# A minibinder on the strands of an acyl-CoA thioesterase

The binder covers a surface formed by neighbouring β-strands, the loops beside them and the two ends of the target chain. The target is an acyl-CoA thioesterase from Alkalihalobacterium, and the binder is a 90-residue miniprotein. Every structure and outcome described here is computed, and nothing said about binding has been measured.

Target sequence: MNQVSTNTVKVRVCETDALGHISNISYFIYFEEARVEFFKRLSGEGAMKDLDIILAHTECNFVNQGYFDDTLTVTTFVERVGNSSIQLIHQIKNQKHQLIAEGKATVVYFDFQRQRSIPLTTKMKEQLNRFSISTPS

Starting binder sequence: DPSYEIGADTRRSGDDLDATISVDDVPVFEYRADLSEPYPESVEPVELPDGTLLLASINSRADGDEALLFVFLFDRETNELVAAQAFRIR

Here is the predicted structure of the unmutated complex.
């Protein structure tokens, strides 16, 4: 059974422009919060100890407008697990279940002292695959 | 402790997608989409017999010729996400 990783955001006025629309930068903050929650969950389950990751790439597709005081649900899926990298997809829906934005991120398991990537362990890959995109019947 | 296993049986002809979505191996919804649009229209939530809400949507811009079908289940009373699954459509 695949697990779901999700978090909720209540949009504050400081995250919007003068017209009450969520500013573009705010979406990247929501994606970052989602990644933090995702990896905290993996760490709390003993899969990843002292996880050192670096963000290598991120992007946002802006699908519909978001507004002050919206309640957003951010859901995180694992698109691909590489040797040292993890590709994530974030889906943001508002309280009316409309897709507001879609994010992508590539993070790399990384040793900051040695300045090099670290291979993901078999245990890490197993835990990441619980959140993976499936193939239909 | 309820278990929600989301499945999909898909049939694609060019830009036409039909998907039979199942929950715990029971077919519950027929999803149809025109893949010529990168984010086809939102589908209104469908209430299942057990009271959960099902949403289906598609991203047809995923990796070249592939599309991604997303399925979400929400608890109607709490509006809490209880299950989600994504499917790669070729």
């Amino acid at each position: 059974m695949n697990q779901v990783s999700t978090n909720t955001v209540k949009v504050r006025v400081c995250e919007t422009d003068a017209l009450g629309h969520i500013s573009n930068i705010s979406y990247f903050i929501y994606f970052e919060e989602a990644r933090v929650e995702f990896f905290k969950r993996l760490s709390g389950e003993g899969a990843m100890k002292d996880l050192d990751i670096i963000l290598a790439h991120t992007e946002c597709n802006f699908v519909n407008q978001g507004y002050f005081d919206d309640t957003l649900t951010v859901t995180t899926f694992v698109e691909r697990v590489g040797n040292s990298s993890i590709q994530l997809i974030h889906q943001i829906k508002n309280q009316k279940h409309q897709l507001i934005a879609e994010g992508k991120a590539t993070v790399v398991y990384f040793d900051f002292q040695r300045q090099r990537s670290i291979p993901l362990t078999t245990k890490m890959k197993e835990q990441l695959n619980r959140f993976s995109i499936s193939t239909p019947s | 402790d309820p278990s929600y296993e989301i499945g999909a049986d898909t049939r694609r002809s060019g830009d036409d997608l039909d998907a039979t979505i199942s929950v715990d191996d029971v077919p519950v919804f027929e999803y149809r989409a025109d893949l010529s649009e990168p984010y086809p229209e939102s589908v209104e939530p469908v209430e299942l017999p057990d009271g959960t809400l099902l949403l289906a949507s598609i991203n047809s811009r995923a990796d070249g010729d592939e599309a991604l079908l997303f399925v979400f289940l929400f608890d109607r009373e709490t509006n809490e996400l209880v299950a989600a699954q994504a499917f790669r459509i070729r």

Each mutant is built on the baseline, the best design so far, and compared with it. Target residues are labelled as such; all others belong to the binder.

## The central strands and their neighbours

The first mutant combines F74->Y and A84->L. F74 rests on target H97, and A84 on target V4 and F77. The mutant comes out far behind in the prediction, with no reliable placement on the target. Leucine may crowd a space suited to alanine, or the tyrosine hydroxyl may be hard to accommodate.

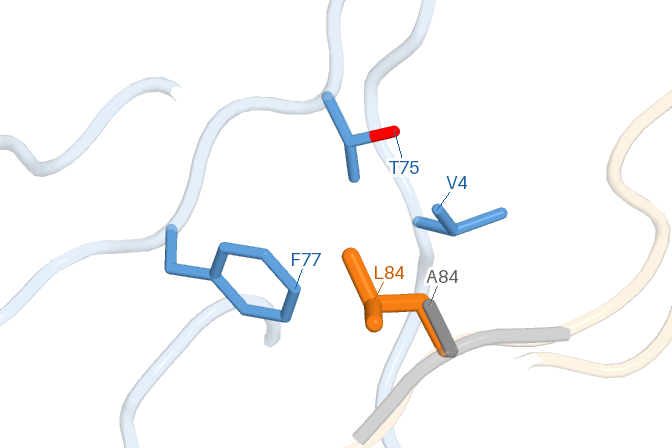
A84->L near target V4, T75 and F77, overlaid on the earlier pose, with the old side chain gray, the new one orange and target residues blue. Each close-up shows one of several predicted models, with close polar atoms joined by dashes; only those that persist from model to model count as bonds in the text.

Next come Y4->A, F72->M and R90->Q. Only F72 has steady contacts, lying against target T75, F77, Q91 and K93. This mutant comes out behind, and its position is uncertain. Losing a flat ring that spans so much surface is a plausible cause, though the other substitutions may contribute.

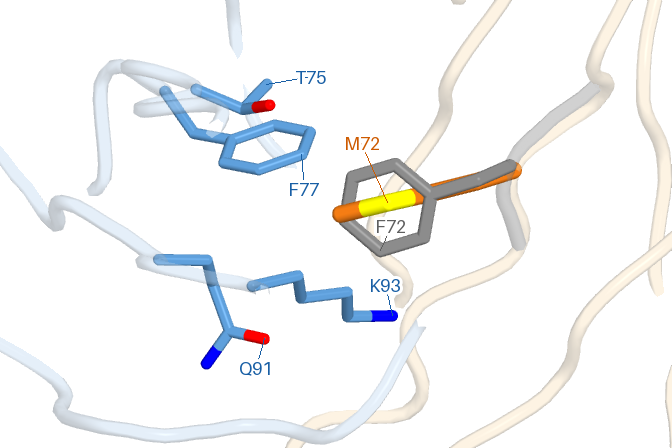
F72->M with target T75, F77, Q91 and K93.

L55->E and F70->M alter a leucine touching target H97 and a ring touching target F77 and Q91. The prediction puts the pair far behind and settles on no clear binding mode. Both plausibly weaken nonpolar packing, one by introducing charge and the other by replacing a rigid ring with a flexible chain.

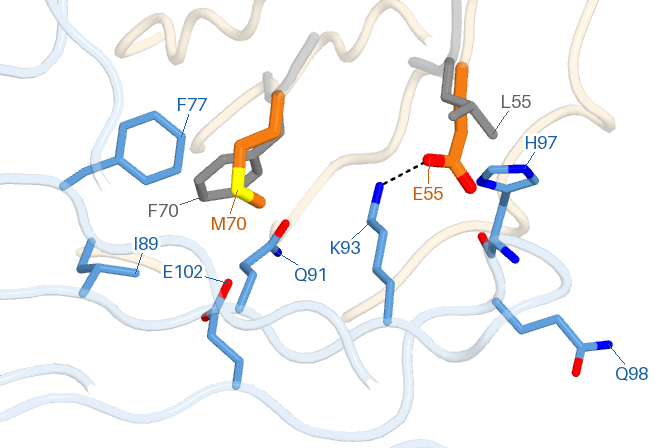
F70->M and L55->E with target F77, Q91 and H97 among the residues drawn.

A83->P changes a strand residue that only grazes target V4, while R90->T changes one with no lasting contact. The mutant comes out far behind, without a dependable pose. Proline lacks a backbone NH and restricts the chain, so it may distort the binder's last strand.

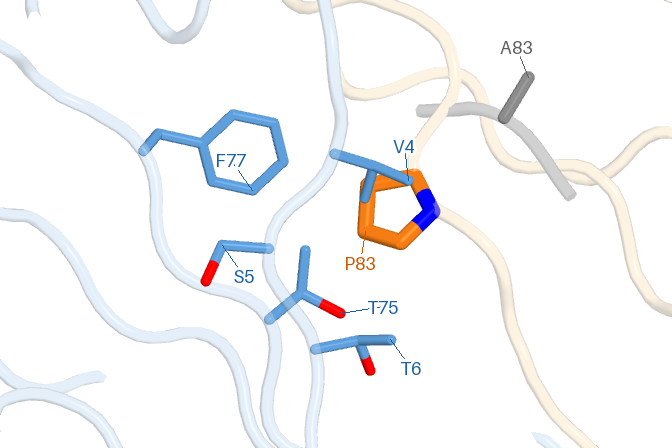
A83->P overlaid on the earlier pose, near target V4, T6 and F77.

L68->M, F70->Y and F87->L are tested together. L68 touches target I133, F70 meets target F77 and Q91, and F87 lies on target S134 and P136. In the prediction this mutant falls behind, and no trustworthy complex emerges. Reshaping several nonpolar contacts at once may spoil the fit. The starting design remains the baseline.

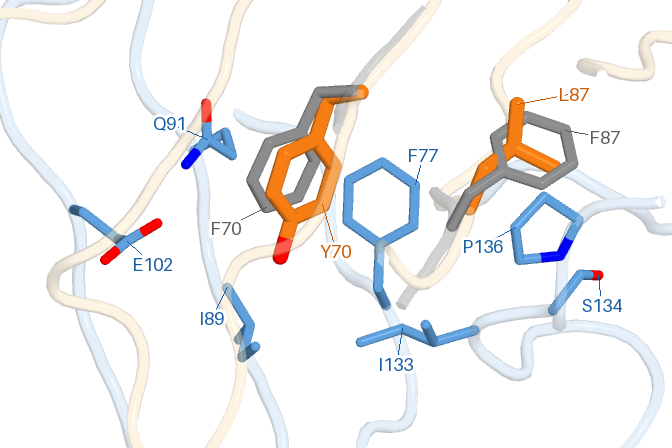
F70->Y and F87->L overlaid on the earlier pose, with target F77, Q91, S134 and P136.

## Outside the contact surface

I21->V, R32->S and L53->E all affect strand residues with no steady target contact. The mutant comes out far ahead in the prediction and becomes the baseline, carrying all three forward.

The new side chains also stay clear of the target. Elsewhere, E41 gains a salt bridge to target K93, Y39 packs against target E102, and A8 adds a hydrogen bond to target S137, while T10, N59 and R88 each lose a hydrogen bond. These exchanges do not readily explain so large a gain. An indirect effect on the binder's fold is possible, but no single substitution can be credited.

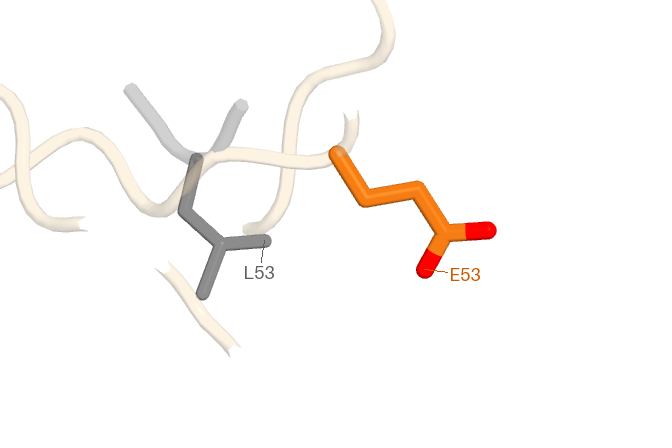
L53->E, with the old binder overlaid on the new pose and no target residue near enough to draw.

## The target's C-terminal tail and the flanking contacts

The next mutant carries D1->S, A8->M and R88->E. D1 has no regular partner, A8 hydrogen-bonds to target S137, and R88 pairs its backbone with target S134 and its charge with target E79. It comes out far behind. Neither M8 nor E88 keeps a steady contact, and E41, V43 and N59 lose packing too. Glutamate at 88 would be expected to repel target E79, although methionine at 8 may also disturb the tail.

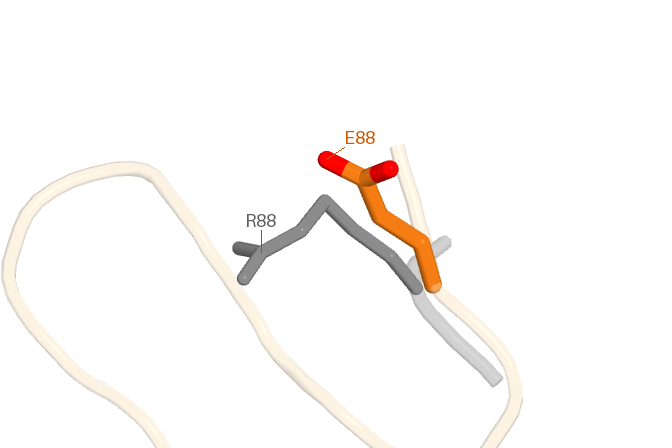
R88->E, with the old binder overlaid on the new pose and no target residue within drawing range.

R61->Y, A86->I and F87->V follow. R61 forms a salt bridge with target E102 but sits near the like charge of target K104. A86 touches target F77 and I133 and pairs with the backbone of target S134, while F87 covers target S134 and P136.

The mutant comes out about level in the prediction, so the baseline stands. Y61 hydrogen-bonds to target E102, I86 keeps alanine's contacts, and V87 still reaches target P136, though A8, T10 and Y39 lose some interactions. Isoleucine and valine both favor strands, which may help preserve the backbone pairing.

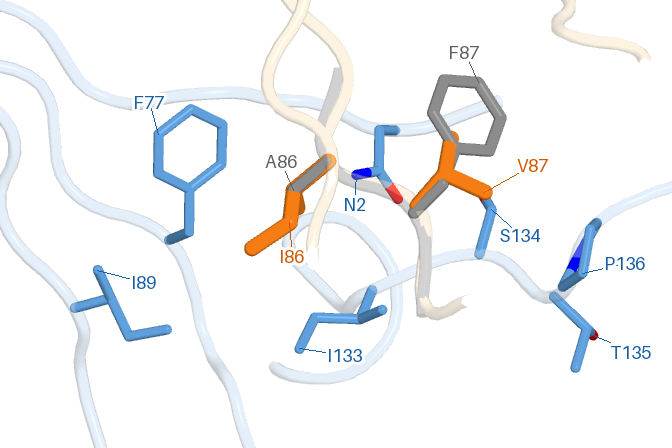
A86->I and F87->V with target F77, I133, S134 and P136.

D1->S returns alongside F74->R and L81->I. In this baseline F74 lies against target T73, K93 and H97, and L81 against target T6 and T73. The prediction leaves the mutant far behind. The binder adopts a different pose, with I81 against target A56, S85, T106 and V108, and R74 just brushing target H57. Placing arginine beside target K93 may disfavor the original site, and the new contacts evidently do not compensate.

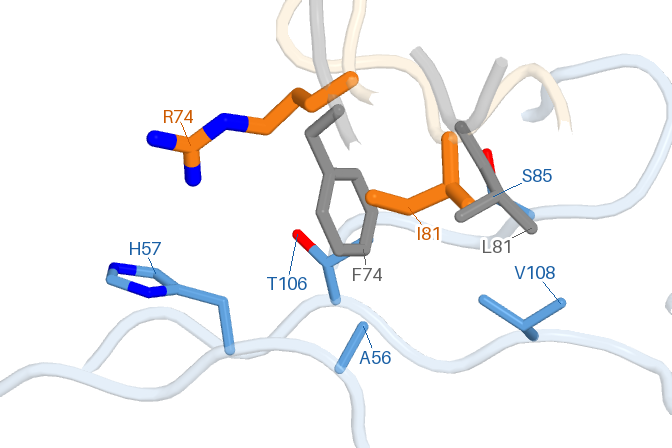
L81->I and F74->R with target A56, H57, S85, T106 and V108, the old binder overlaid on the new pose.

A86->K and R88->F change the alanine on target F77 and I133 and the arginine paired with target E79 and S134. This mutant comes out behind. K86 retains alanine's contacts, but F88 loses both the salt bridge and the backbone bond, and E41 loses its link to target K93. As with glutamate at 88, losing the positive charge may matter, though lysine could also be costly on a nonpolar patch.

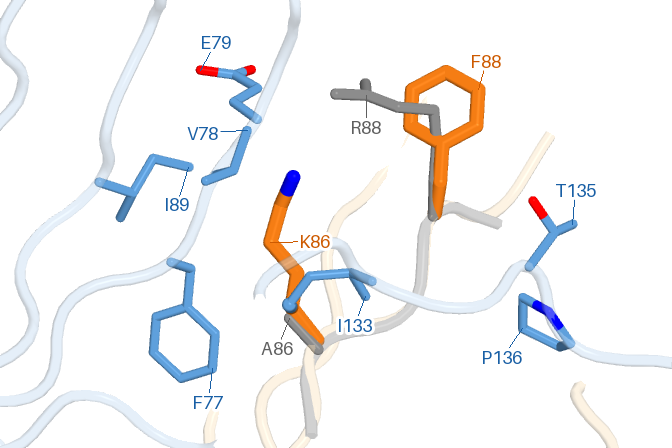
A86->K and R88->F with target F77, E79, I133 and P136.

## Around target Q91 and K93

V43->T and N59->D change a valine resting on target H97 and an asparagine that hydrogen-bonds to target Q91 and K93 and touches target L99. The mutant comes out ahead in the prediction, and both substitutions enter the baseline.

D59 keeps the contacts with target Q91 and L99 and forms a salt bridge with target K93, which E41 gives up. T43 makes only glancing contact with target H97, and N79 gains a hydrogen bond to the backbone of target Q95. Aspartate probably helps by adding a complementary charge in nearly the same shape, although its effect is not separated from that of T43.

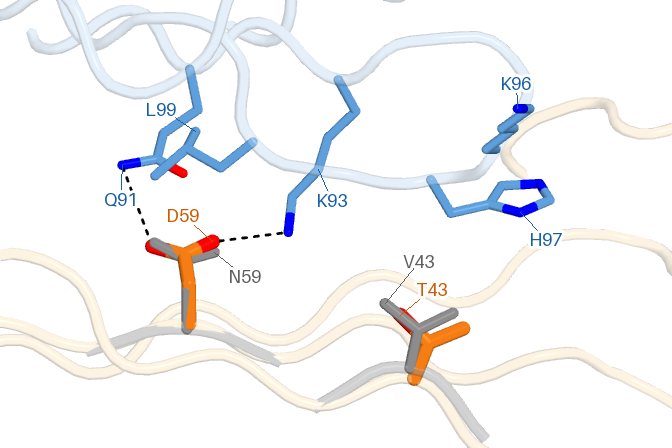
N59->D and V43->T with target Q91, K93, H97 and L99.

D59->Y, F74->Y and A86->S then alter that salt bridge, the ring on target T73, K93 and H97, and the alanine on target F77 and I133. The combination comes out far behind, with no credible docking. Tyrosine cannot supply aspartate's charge, and the hydroxyls at 74 and 86 may lack suitable partners.

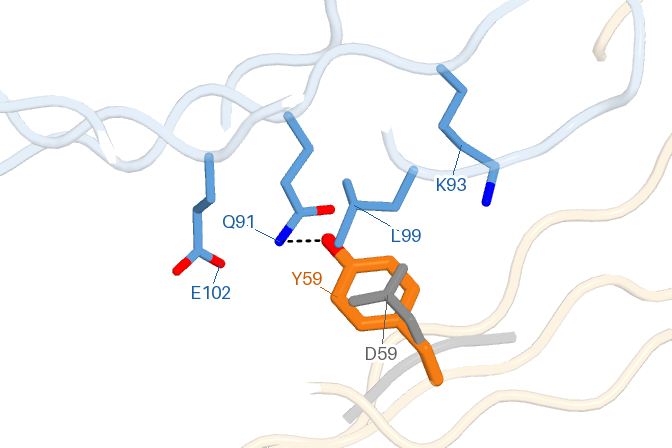
D59->Y with target Q91, K93, L99 and E102.

D59->F is paired with Q85->K. D59 engages target Q91, K93 and L99, while Q85 touches target N2 and hydrogen-bonds to target S134. Here the prediction places the mutant behind. F59 packs against target Q91 and L99 without polar bonds, and K85 keeps only the contact with target N2. E41 regains its bridge to target K93, but this apparently does not make up for the lost bonds.

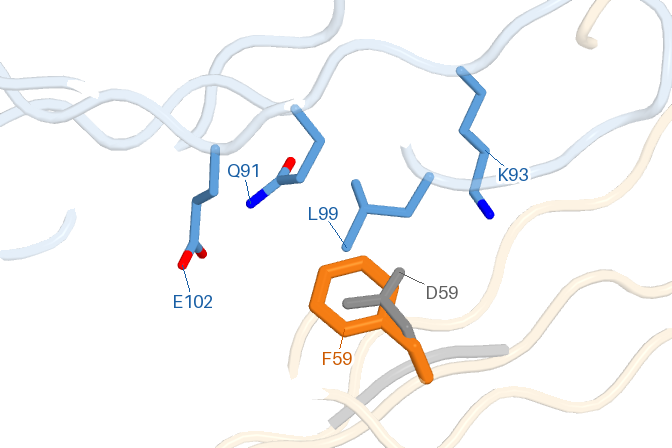
D59->F with target Q91, K93, L99 and E102.

## The rim and the patch around target F77

N79->K and A86->M affect a loop asparagine that hydrogen-bonds to target Q95 and H97, and the alanine facing target F77 and I133. The mutant comes out far behind. The binder shifts, bringing M86 against target H57 and T106 and leaving K79 at the fringe of target Q115. D59 loses its salt bridge, while E66 gains one with target R80. Either the lost loop bonds or a poor fit of methionine could drive the movement.

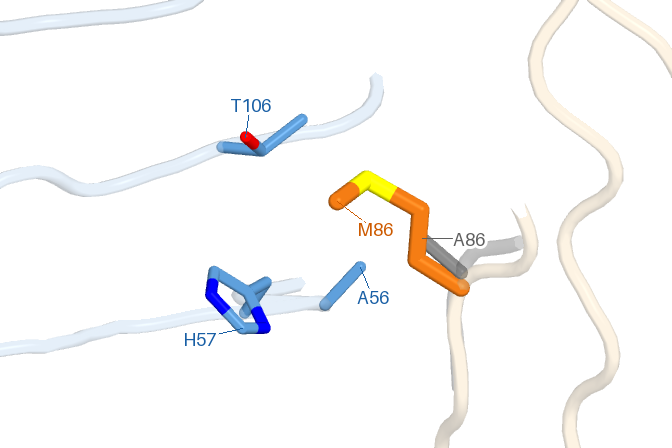
A86->M with target A56, H57 and T106, the old binder overlaid on the new pose.

I58->K changes a residue that skims target K93, and F72->Y changes the ring over target T75, F77, Q91 and K93. The prediction has this mutant roughly even with the baseline, which is retained. K58 remains peripheral, while Y72 keeps the ring's packing and adds a hydrogen bond to target Q91. Y39 loses some packing. Together with the earlier methionine mutant, this suggests that the aromatic ring is the useful feature at 72.

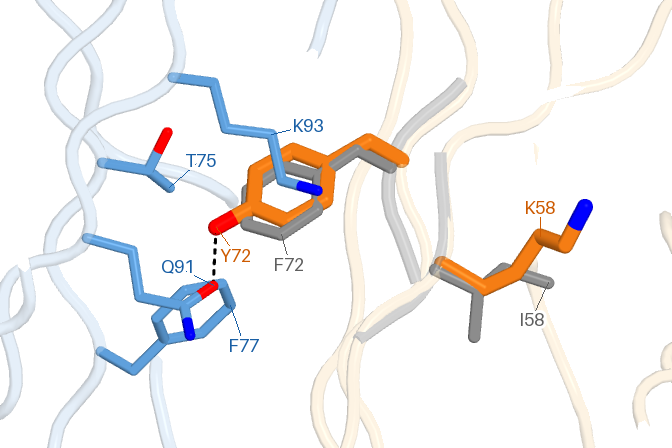
F72->Y and I58->K with target T75, F77, Q91 and K93.

T10->V, at a residue touching target P136, is combined with A86->M, again facing target F77 and I133. The mutant comes out far behind in the prediction. V10 adds a backbone bond to target S137, and M86 reaches further, to target E79 and I89, while L68 loses target I133. The contacts alone do not explain so large a drop. Methionine may compete with L68 for space, but since the isoleucine mutant holds level, shape probably matters more than bulk.

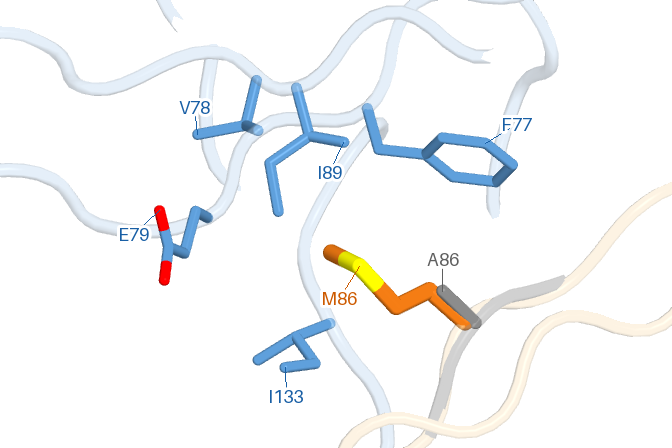
A86->M with target F77, E79, I89 and I133.

## What this target wants from a binder

The best design carries I21->V, R32->S, L53->E, V43->T and N59->D. It comes out far ahead of the start, with a confidently predicted interface.

Final binder sequence: DPSYEIGADTRRSGDDLDATVSVDDVPVFEYSADLSEPYPESTEPVELPDGTELLASIDSRADGDEALLFVFLFDRETNELVAAQAFRIR

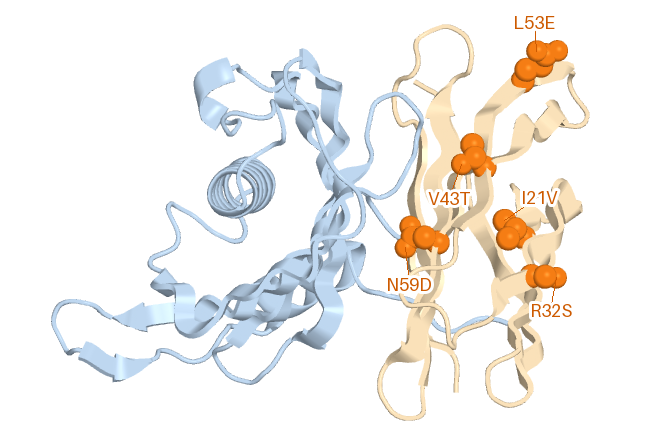
The final complex, with the target pale blue, the binder pale orange and side chains that differ from the start as orange spheres.

The predictions favor aromatic rings across target T73, T75, F77, Q91, K93 and H97: phenylalanine at 70 and 74, and phenylalanine or tyrosine at 72. Leucines at 55, 68 and 81 and alanine at 84 pack around them. Along the target's tail, they favor backbone pairing from A8, A86 and R88, with alanine or isoleucine at 86 and a nonpolar residue at 87 against target P136.

The favored polar contacts are aspartate at 59 facing target Q91 and K93, and arginine at 88 facing target E79. Y39, S57 and N79 supply further hydrogen bonds, and arginine or tyrosine at 61 meets target E102.

The predictions argue against proline in the last strand, rings at 59, methionine at 86, and replacing F70, F74 or R88, though each of these was tested only in combination. Positions off the interface also deserve attention, since the largest predicted gain comes from residues with no steady contact with the target.